# Minibinder candidates against ribonuclease P protein component

The target is the ribonuclease P protein component from a Chloroflexota bacterium.

Target sequence: MPAFPTLRRRADFEAVVRSGSVSATRLLVLRARRTEGPTTRIGLATPASLGGAVERNRVRRRMRELVRARHGEMGAGWDLLMIMKPAAAAATYAELGAVLDSALARAGVLGE

Starting binder sequence: NREEKVSDKEIKYALEKEGKELGAKPKEIEKASKKFRKFLRKYKTLSVEQVAFMVLLKVMNEQ

A model of the two together, with the target as the first chain:
């Protein structure tokens, strides 16, 4: 099954933090930077404040699936950094999806 | 050397501002303040506010 490209290099993290837009929501913060790259790359952080390893892994898995479902619509030319907030551990899958869509729309990654 | 020029008040303000956005706990803000000047030296192209984000992300991800 295809996976989406990930944001891995320190310099790329720095560039997103330096020049990316910030879209904060109840459940996550999204930083989004336009690039000249052939794909959209995503970094996902699940801080320890979410809970123990089981809780963090669950949130990570759900967010990866939600991102994967939307990745094709994002097209090319984005570096995205997503930081999950503590409230995400108690959120439903539907709530996580809605918040992700709202953040992506506000950042201009997805239309509308 | 900007790490020498940035006051403890500026560091605290930046960390509290970014910490509020990220949902950081007071203990995490305190840990971040202790690491802040190390991160300023490491991330020379980032603003004080952006360094606050980086150090908080590191501290909040520790466990």
């Amino acid at each position: 099954m295809p996976a989406f490209p990930t944001l891995r290099r320190r310099a790329d993290f720095e560039a997103v933090v330096r020049s990316g837009s910030v879209s904060a929501t109840r459940l996550l913060v999204l930083r989004a930077r336009r690039t000249e790259g052939p794909t959209t790359r995503i970094g996902l952080a699940t801080p320890a404040s979410l809970g123990g390893a089981v809780e963090r892994n669950r949130v990570r898995r759900r967010m990866r699936e939600l991102v994967r479902a939307r990745h094709g619509e994002m097209g090319a030319g984005w570096d995205l950094l997503m930081i999950m907030k503590p409230a995400a551990a108690a959120a439903t899958y539907a709530e996580l999806g809605a918040v992700l869509d709202s953040a992506l729309a506000r950042a201009g990654v997805l239309g509308e | 050397n900007r790490e020498e020029k940035v006051s403890d008040k500026e560091i605290k303000y930046a960390l509290e501002k970014e910490g509020k956005e990220l949902g950081a706990k007071p203990k995490e803000i305190e840990k971040a303040s202790k690491k802040f000047r190390k991160f300023l030296r490491k991330y020379k192209t980032l603003s004080v506010e952006q360094v606050a984000f980086m150090v908080l992300l590191k501290v909040m991800n520790e466990q």

All structures and effects on binding here come from a computer model's assessment of the interface, and none is measured.

## 1. L57F

Binder Leu57, in helix 3, rests against target Ile83. Following L57F, the complex is predicted to be about equally stable, so the starting design remains the reference. The ring reaches target Ala45 and Leu81 as well as Ile83, suggesting that extra bulk fits here but earns little.

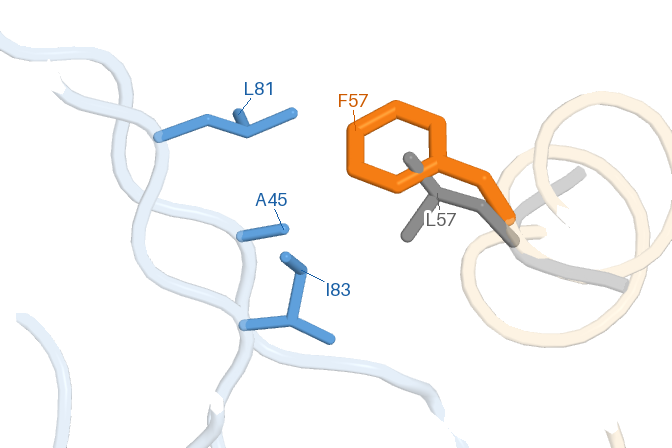
L57F with target Ala45, Leu81 and Ile83, showing the old side chain in gray, the new one in orange and target residues in blue. Dashes in these pictures mark polar contacts in a single prediction; the text follows the consensus of the predictions, so the two can differ.

## 2. E18T and F53A

Binder Glu18, in helix 1, grazes target Arg31, while Phe53, in helix 3, lies against target Val17, Arg31, Leu81 and Ile83. Given E18T and F53A, the model expects greatly diminished binding, and both are dropped. The candidate cannot be placed reliably. Losing the ring from a mostly hydrophobic patch is a plausible cause, though E18T may contribute.

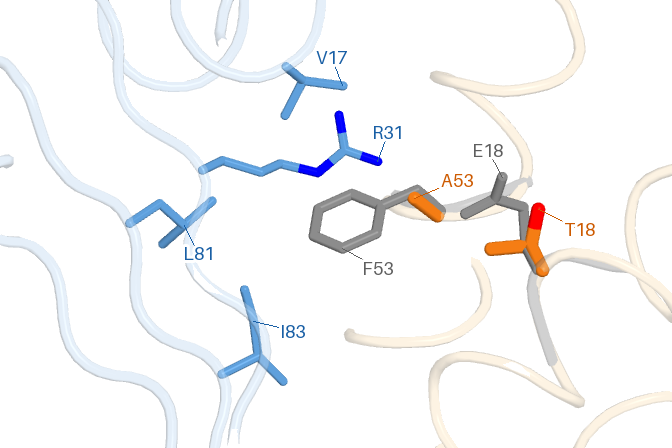
F53A and E18T, overlaid on the earlier pose, with target Val17, Arg31, Leu81 and Ile83.

## 3. Q50G

Binder Gln50, in helix 3, contacts target Val17 and Arg18 and hydrogen-bonds to their backbone. The short version for Q50G: better predicted binding, and a new reference. Glycine gives up those bonds and only brushes Val17, so the contacts do not explain the gain.

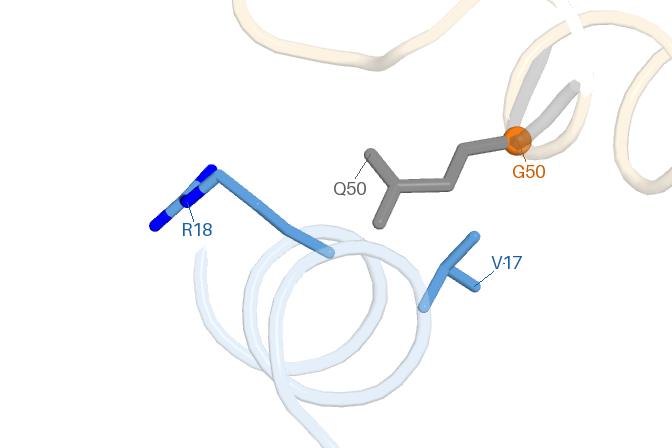
Q50G beside target Val17 and Arg18.

## 4. L22K and F53L

Let's talk about L22K and F53L. Binder Leu22, in helix 1, touches target Ile83, part of the patch under binder Phe53. The pair badly hurts predicted binding and is discarded. No dependable bound arrangement emerges. A charge beside a nonpolar surface, the missing ring, or both could be responsible.

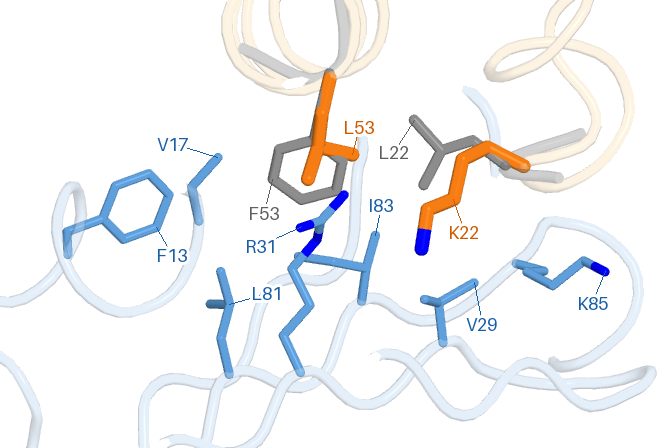
F53L and L22K, overlaid on the earlier pose, with target residues including Val17, Val29, Leu81 and Ile83.

## 5. F53Y

Binder Phe53 covers target Val17, Arg31, Leu81 and Ile83. F53Y leaves the modelled hold on the target far looser than the reference's, so phenylalanine stays. The binder's placement becomes uncertain. Tyrosine adds only a hydroxyl, which suggests that this patch lacks either the room or a polar partner for it.

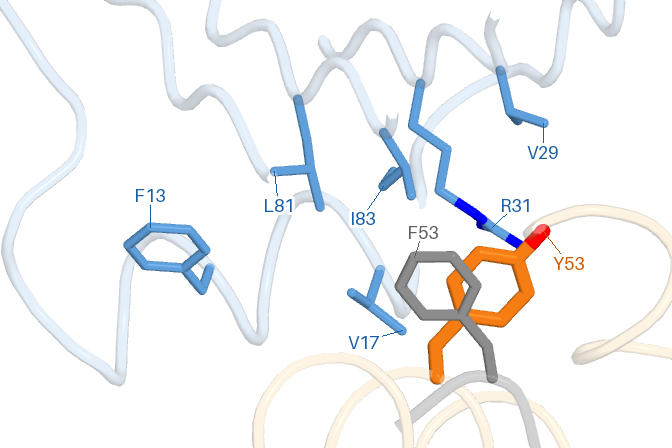
F53Y among target Phe13, Val17, Val29, Arg31, Leu81 and Ile83.

## 6. K42R and T45V

Binder Lys42, in helix 2, lies against target Arg10 and hydrogen-bonds to it through the backbone, despite their like charges. Thr45, in the following loop, hydrogen-bonds to target Arg18. Swap in K42R and T45V and predicted binding ends up much weaker, so neither is kept. The model finds no convincing complex. Valine lacks threonine's hydrogen-bonding hydroxyl, and arginine puts a bulkier positive group near Arg10; either might matter.

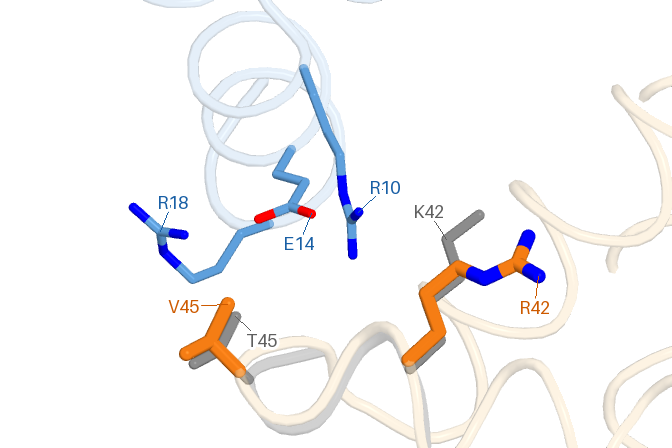
T45V and K42R with target Arg10, Glu14 and Arg18.

## 7. G23A

Binder Gly23, in the loop after helix 1, lightly touches target Pro86. Following G23A, the computed complex is far less stable, and the reference stands. There is no trustworthy placement to inspect. The turn may need backbone angles that glycine adopts most easily.

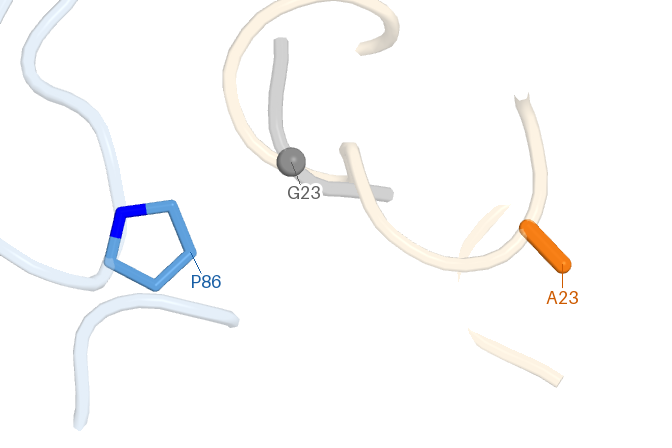
G23A, overlaid on the earlier pose, near target Pro86.

## 8. E21M and K44P

Binder Glu21, in helix 1, makes a backbone hydrogen bond to target Lys85, while binder Lys44, in the loop after helix 2, has no lasting target contact. Given E21M and K44P, the model expects greatly improved binding, and both join Q50G in the reference.

Met21 keeps the backbone bond and settles against target Val22, Ala24 and Val29, nonpolar strand residues that probably suit methionine better than a charged glutamate. Pro44 gains no steady contact but could stiffen its loop, so the credit cannot be assigned to one swap.

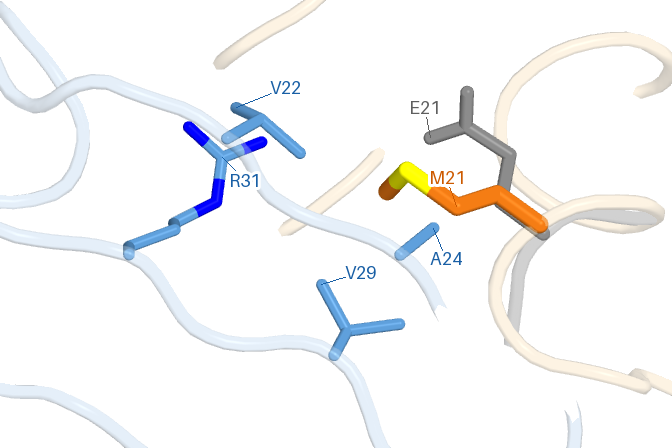
E21M with target Val22, Ala24, Val29 and Arg31.

## 9. Q63D

Gln63, the binder's last residue, skims target Ala48 and Ser49. The short version for Q63D: worse predicted binding, so the reference is unchanged. Asp63 grazes only Ala48. Binder Tyr43 gains contact with target Arg10, but binder Met21 loses target Ala24 and binder Met60 no longer rests on target Ser49. These indirect shifts may account for the decline.

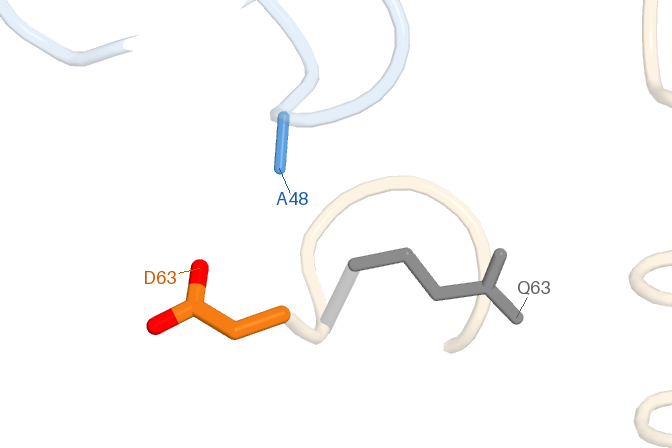
Q63D beside target Ala48.

## 10. L46W and F53L

Consider L46W and F53L. Binder Leu46, in the loop before helix 3, leans on target Val17 and Arg18, next to the patch that binder Phe53 covers. The pair severely hurts computed binding and is set aside. The model cannot settle on a bound position. Tryptophan may crowd the site, although every candidate lacking Phe53 has fared similarly.

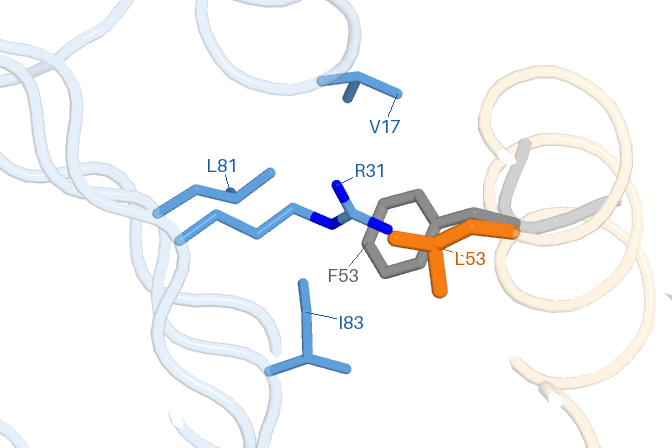
F53L, overlaid on the earlier pose, with target Val17, Arg31, Leu81 and Ile83.

## 11. M21L and L22I

In helix 1, binder Met21 covers target Val22, Ala24 and Val29, and binder Leu22 meets target Val29 and Ile83. M21L with L22I leaves the predicted hold looser, and the reference stays.

Leu21 keeps the backbone bond to target Lys85 but loses Val29, while Ile22 loses Ile83. Binder Tyr43 picks up target Arg10. Both replacements are hydrophobic, so reach and branching seem to matter here as well as polarity.

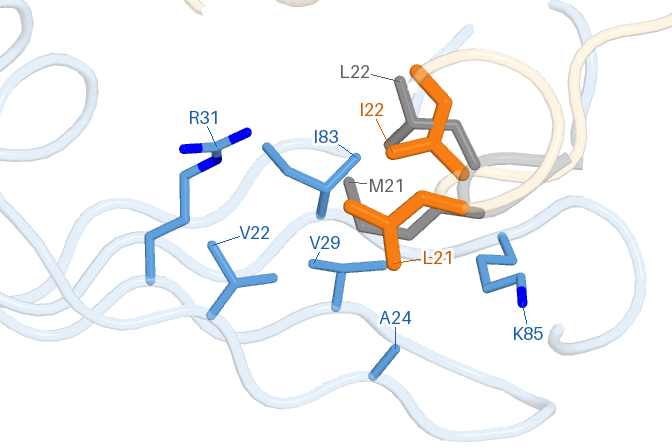
M21L and L22I with target residues including Val22, Ala24, Val29 and Ile83.

## 12. L22E and M60A

Binder Leu22 sits on target Val29 and Ile83. Binder Met60, in helix 3, contacts target Ser49 and Pro86 and forms backbone-to-backbone hydrogen bonds with Ala48 and Ser49. Swap in L22E and M60A and the candidate is expected to bind far more weakly, so both are dropped. No reliable complex is modelled. Burying a carboxylate is probably costly, and alanine would remove most of methionine's contact surface.

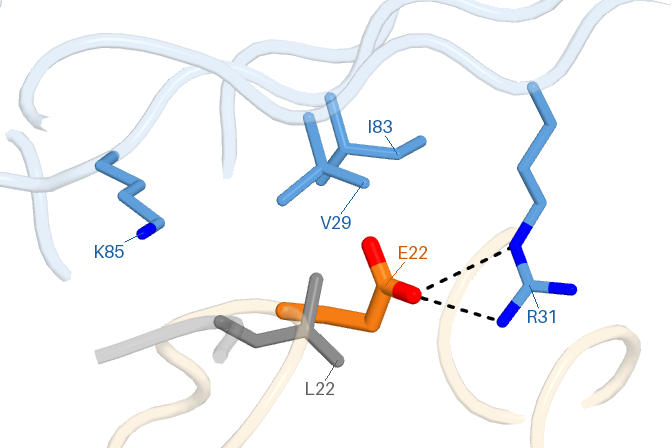
L22E with target Val29, Arg31, Ile83 and Lys85.

## 13. G23V and T45Q

In the binder's loops, Gly23 brushes target Lys85 and Pro86, and Thr45 hydrogen-bonds to target Arg18. Following G23V and T45Q, the modelled complex is less stable, and neither carries forward.

Val23 presses on Pro86, while Gln45 only grazes target Glu14 and Arg18. Binder Tyr43, Leu46 and Met60 gain contacts with target Arg10, Glu14 and Pro47, respectively. However, binder Met21 loses its bond to Lys85, and Met60 lets go of target Ser49. The lost hydrogen bonds may outweigh the new packing. G23A cost more on an earlier reference, so size alone does not explain this position.

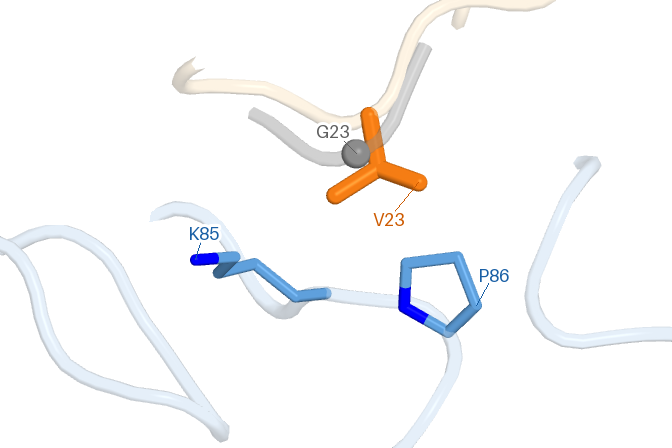
G23V beside target Lys85 and Pro86.

## 14. M21L and L57I

Binder Met21 spans target Val22, Ala24 and Val29, and binder Leu57 contacts target Phe13 and Ile83. Given M21L and L57I, the model expects diminished binding, so the reference holds. Leu21 retains only its backbone bond to target Lys85, and Ile57 loses Phe13. As in candidate 11, leucine seems to cover the strands less well than methionine, though neither candidate isolates M21L.

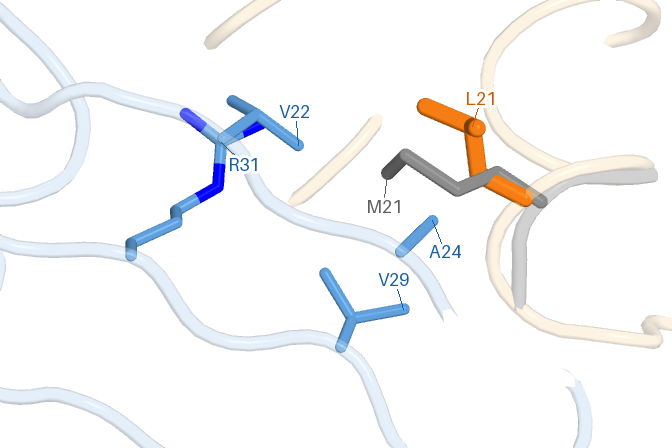
M21L with target Val22, Ala24, Val29 and Arg31.

## 15. E28Q

Binder Glu28, in helix 2, makes glancing contact with target Ser49. The short version for E28Q: about the same predicted binding, and the reference stays. Gln28 touches Ser49 just as lightly, suggesting that the charge matters little in this setting.

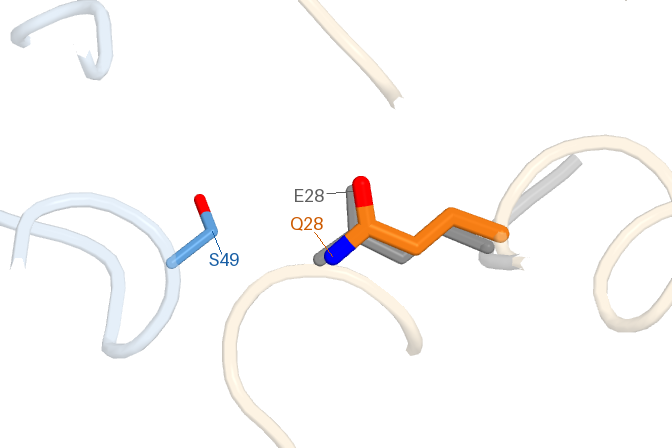
E28Q beside target Ser49.

## 16. K42Q and N61W

Let's turn to K42Q and N61W. Binder Lys42 sits near the like-charged target Arg10. Binder Asn61, in helix 3, rests on target Pro47 and hydrogen-bonds to the backbone of target Ala48. The pair sharply hurts predicted binding and is rejected.

Gln42 makes a backbone hydrogen bond to Arg10. Trp61 trades asparagine's contacts for target Ala45 and Thr46, while binder Met60 loses target Ser49 and binder Met21 loses target Ala24. The large ring may disturb the pairing with this target loop, though K42Q could share the blame.

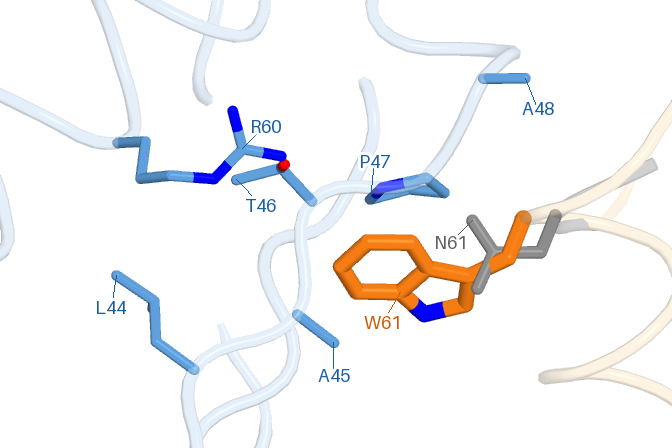
N61W with target residues including Ala45, Thr46, Pro47 and Ala48.

## 17. E28Q and N61D

Binder Glu28 skims target Ser49, and binder Asn61 engages target Pro47 and the Ala48 backbone. E28Q with N61D leaves the predicted hold tighter, and this candidate becomes the reference.

Gln28 now hydrogen-bonds to Ser49, and Asp61 preserves asparagine's contacts. E28Q alone made no clear difference, which points to N61D or to the combination. Aspartate keeps nearly the same shape while adding a negative charge that may suit this arginine-rich target.

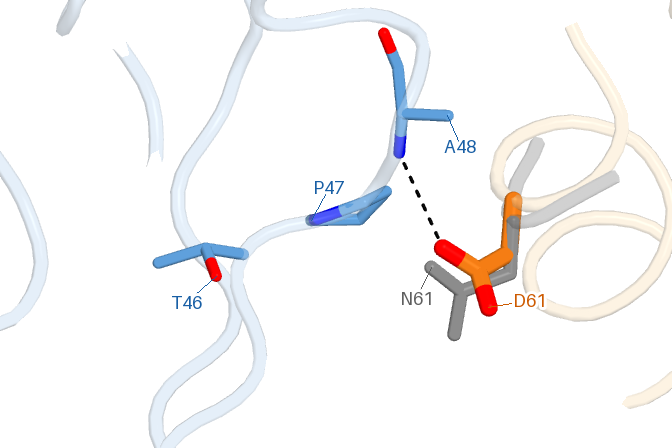
N61D with target Thr46, Pro47 and Ala48.

## 18. E4D and E49N

Neither binder Glu4, in the N-terminal loop, nor binder Glu49, in helix 3, contacts the target consistently. Swap in E4D and E49N and the candidate is predicted to bind much like the reference, which stays. The new residues also lack steady contacts, probably explaining the indifference.

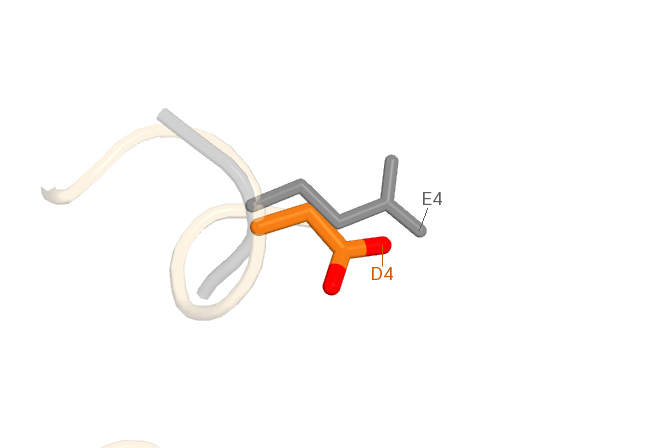
E4D, with no target residue close enough to be drawn.

## 19. K27S and Q63D

Binder Lys27, in helix 2, has no persistent target contact, and binder Gln63 brushes target Ala48. Following K27S and Q63D, the computed complex is about equally stable, and neither is adopted. Ser27 gains no steady contact, and Asp63 still grazes Ala48. Q63D was unfavorable in candidate 9, so its effect appears to depend on the rest of the sequence.

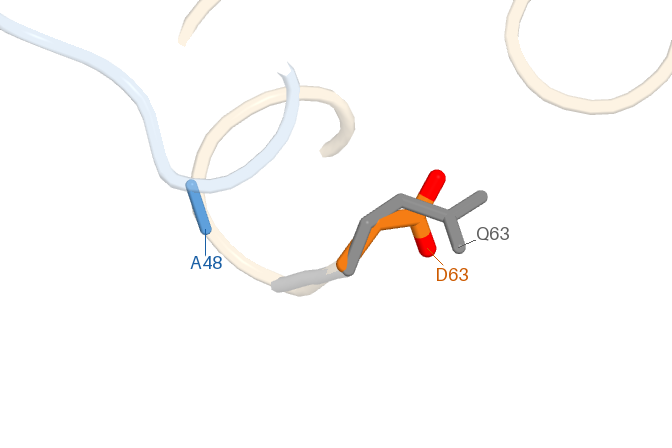
Q63D near target Ala48.

## The final design and what the target wants

Candidate 17 is the best overall. It carries E21M, E28Q, K44P, Q50G and N61D, with a confidently modelled interface and far better predicted binding than the start.

Final binder sequence: NREEKVSDKEIKYALEKEGKMLGAKPKQIEKASKKFRKFLRKYPTLSVEGVAFMVLLKVMDEQ

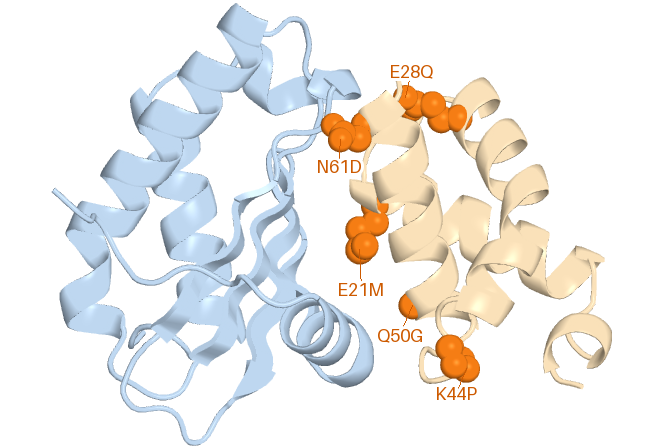
The final complex, with the target pale blue, the binder pale orange and side chains that differ from the start as orange spheres.

The predictions favor a closely fitted hydrophobic center. Binder position 53 needs phenylalanine against target Val17, Arg31, Leu81 and Ile83, supported by binder Leu22 and by leucine or phenylalanine at 57. Methionine at binder position 21, introduced together with Pro44, extends that coverage to target Val22, Ala24 and Val29.

Around this center, they favor modestly sized polar groups and backbone pairing. Binder Thr45 bonds to target Arg18, while binder Gln28, Met60 and Asp61 hold the target loop from Pro47 to Ser49. Glycine is preferred at binder positions 23 and 50, despite making little contact.

The clearest changes to avoid in the binder are tyrosine at 53 and alanine at 23. On the less certain evidence of paired swaps, the predictions also disfavor smaller residues at 53, charge at 22, leucine at 21, isoleucine at 22 or 57, replacing Thr45, and a bulky ring at 61.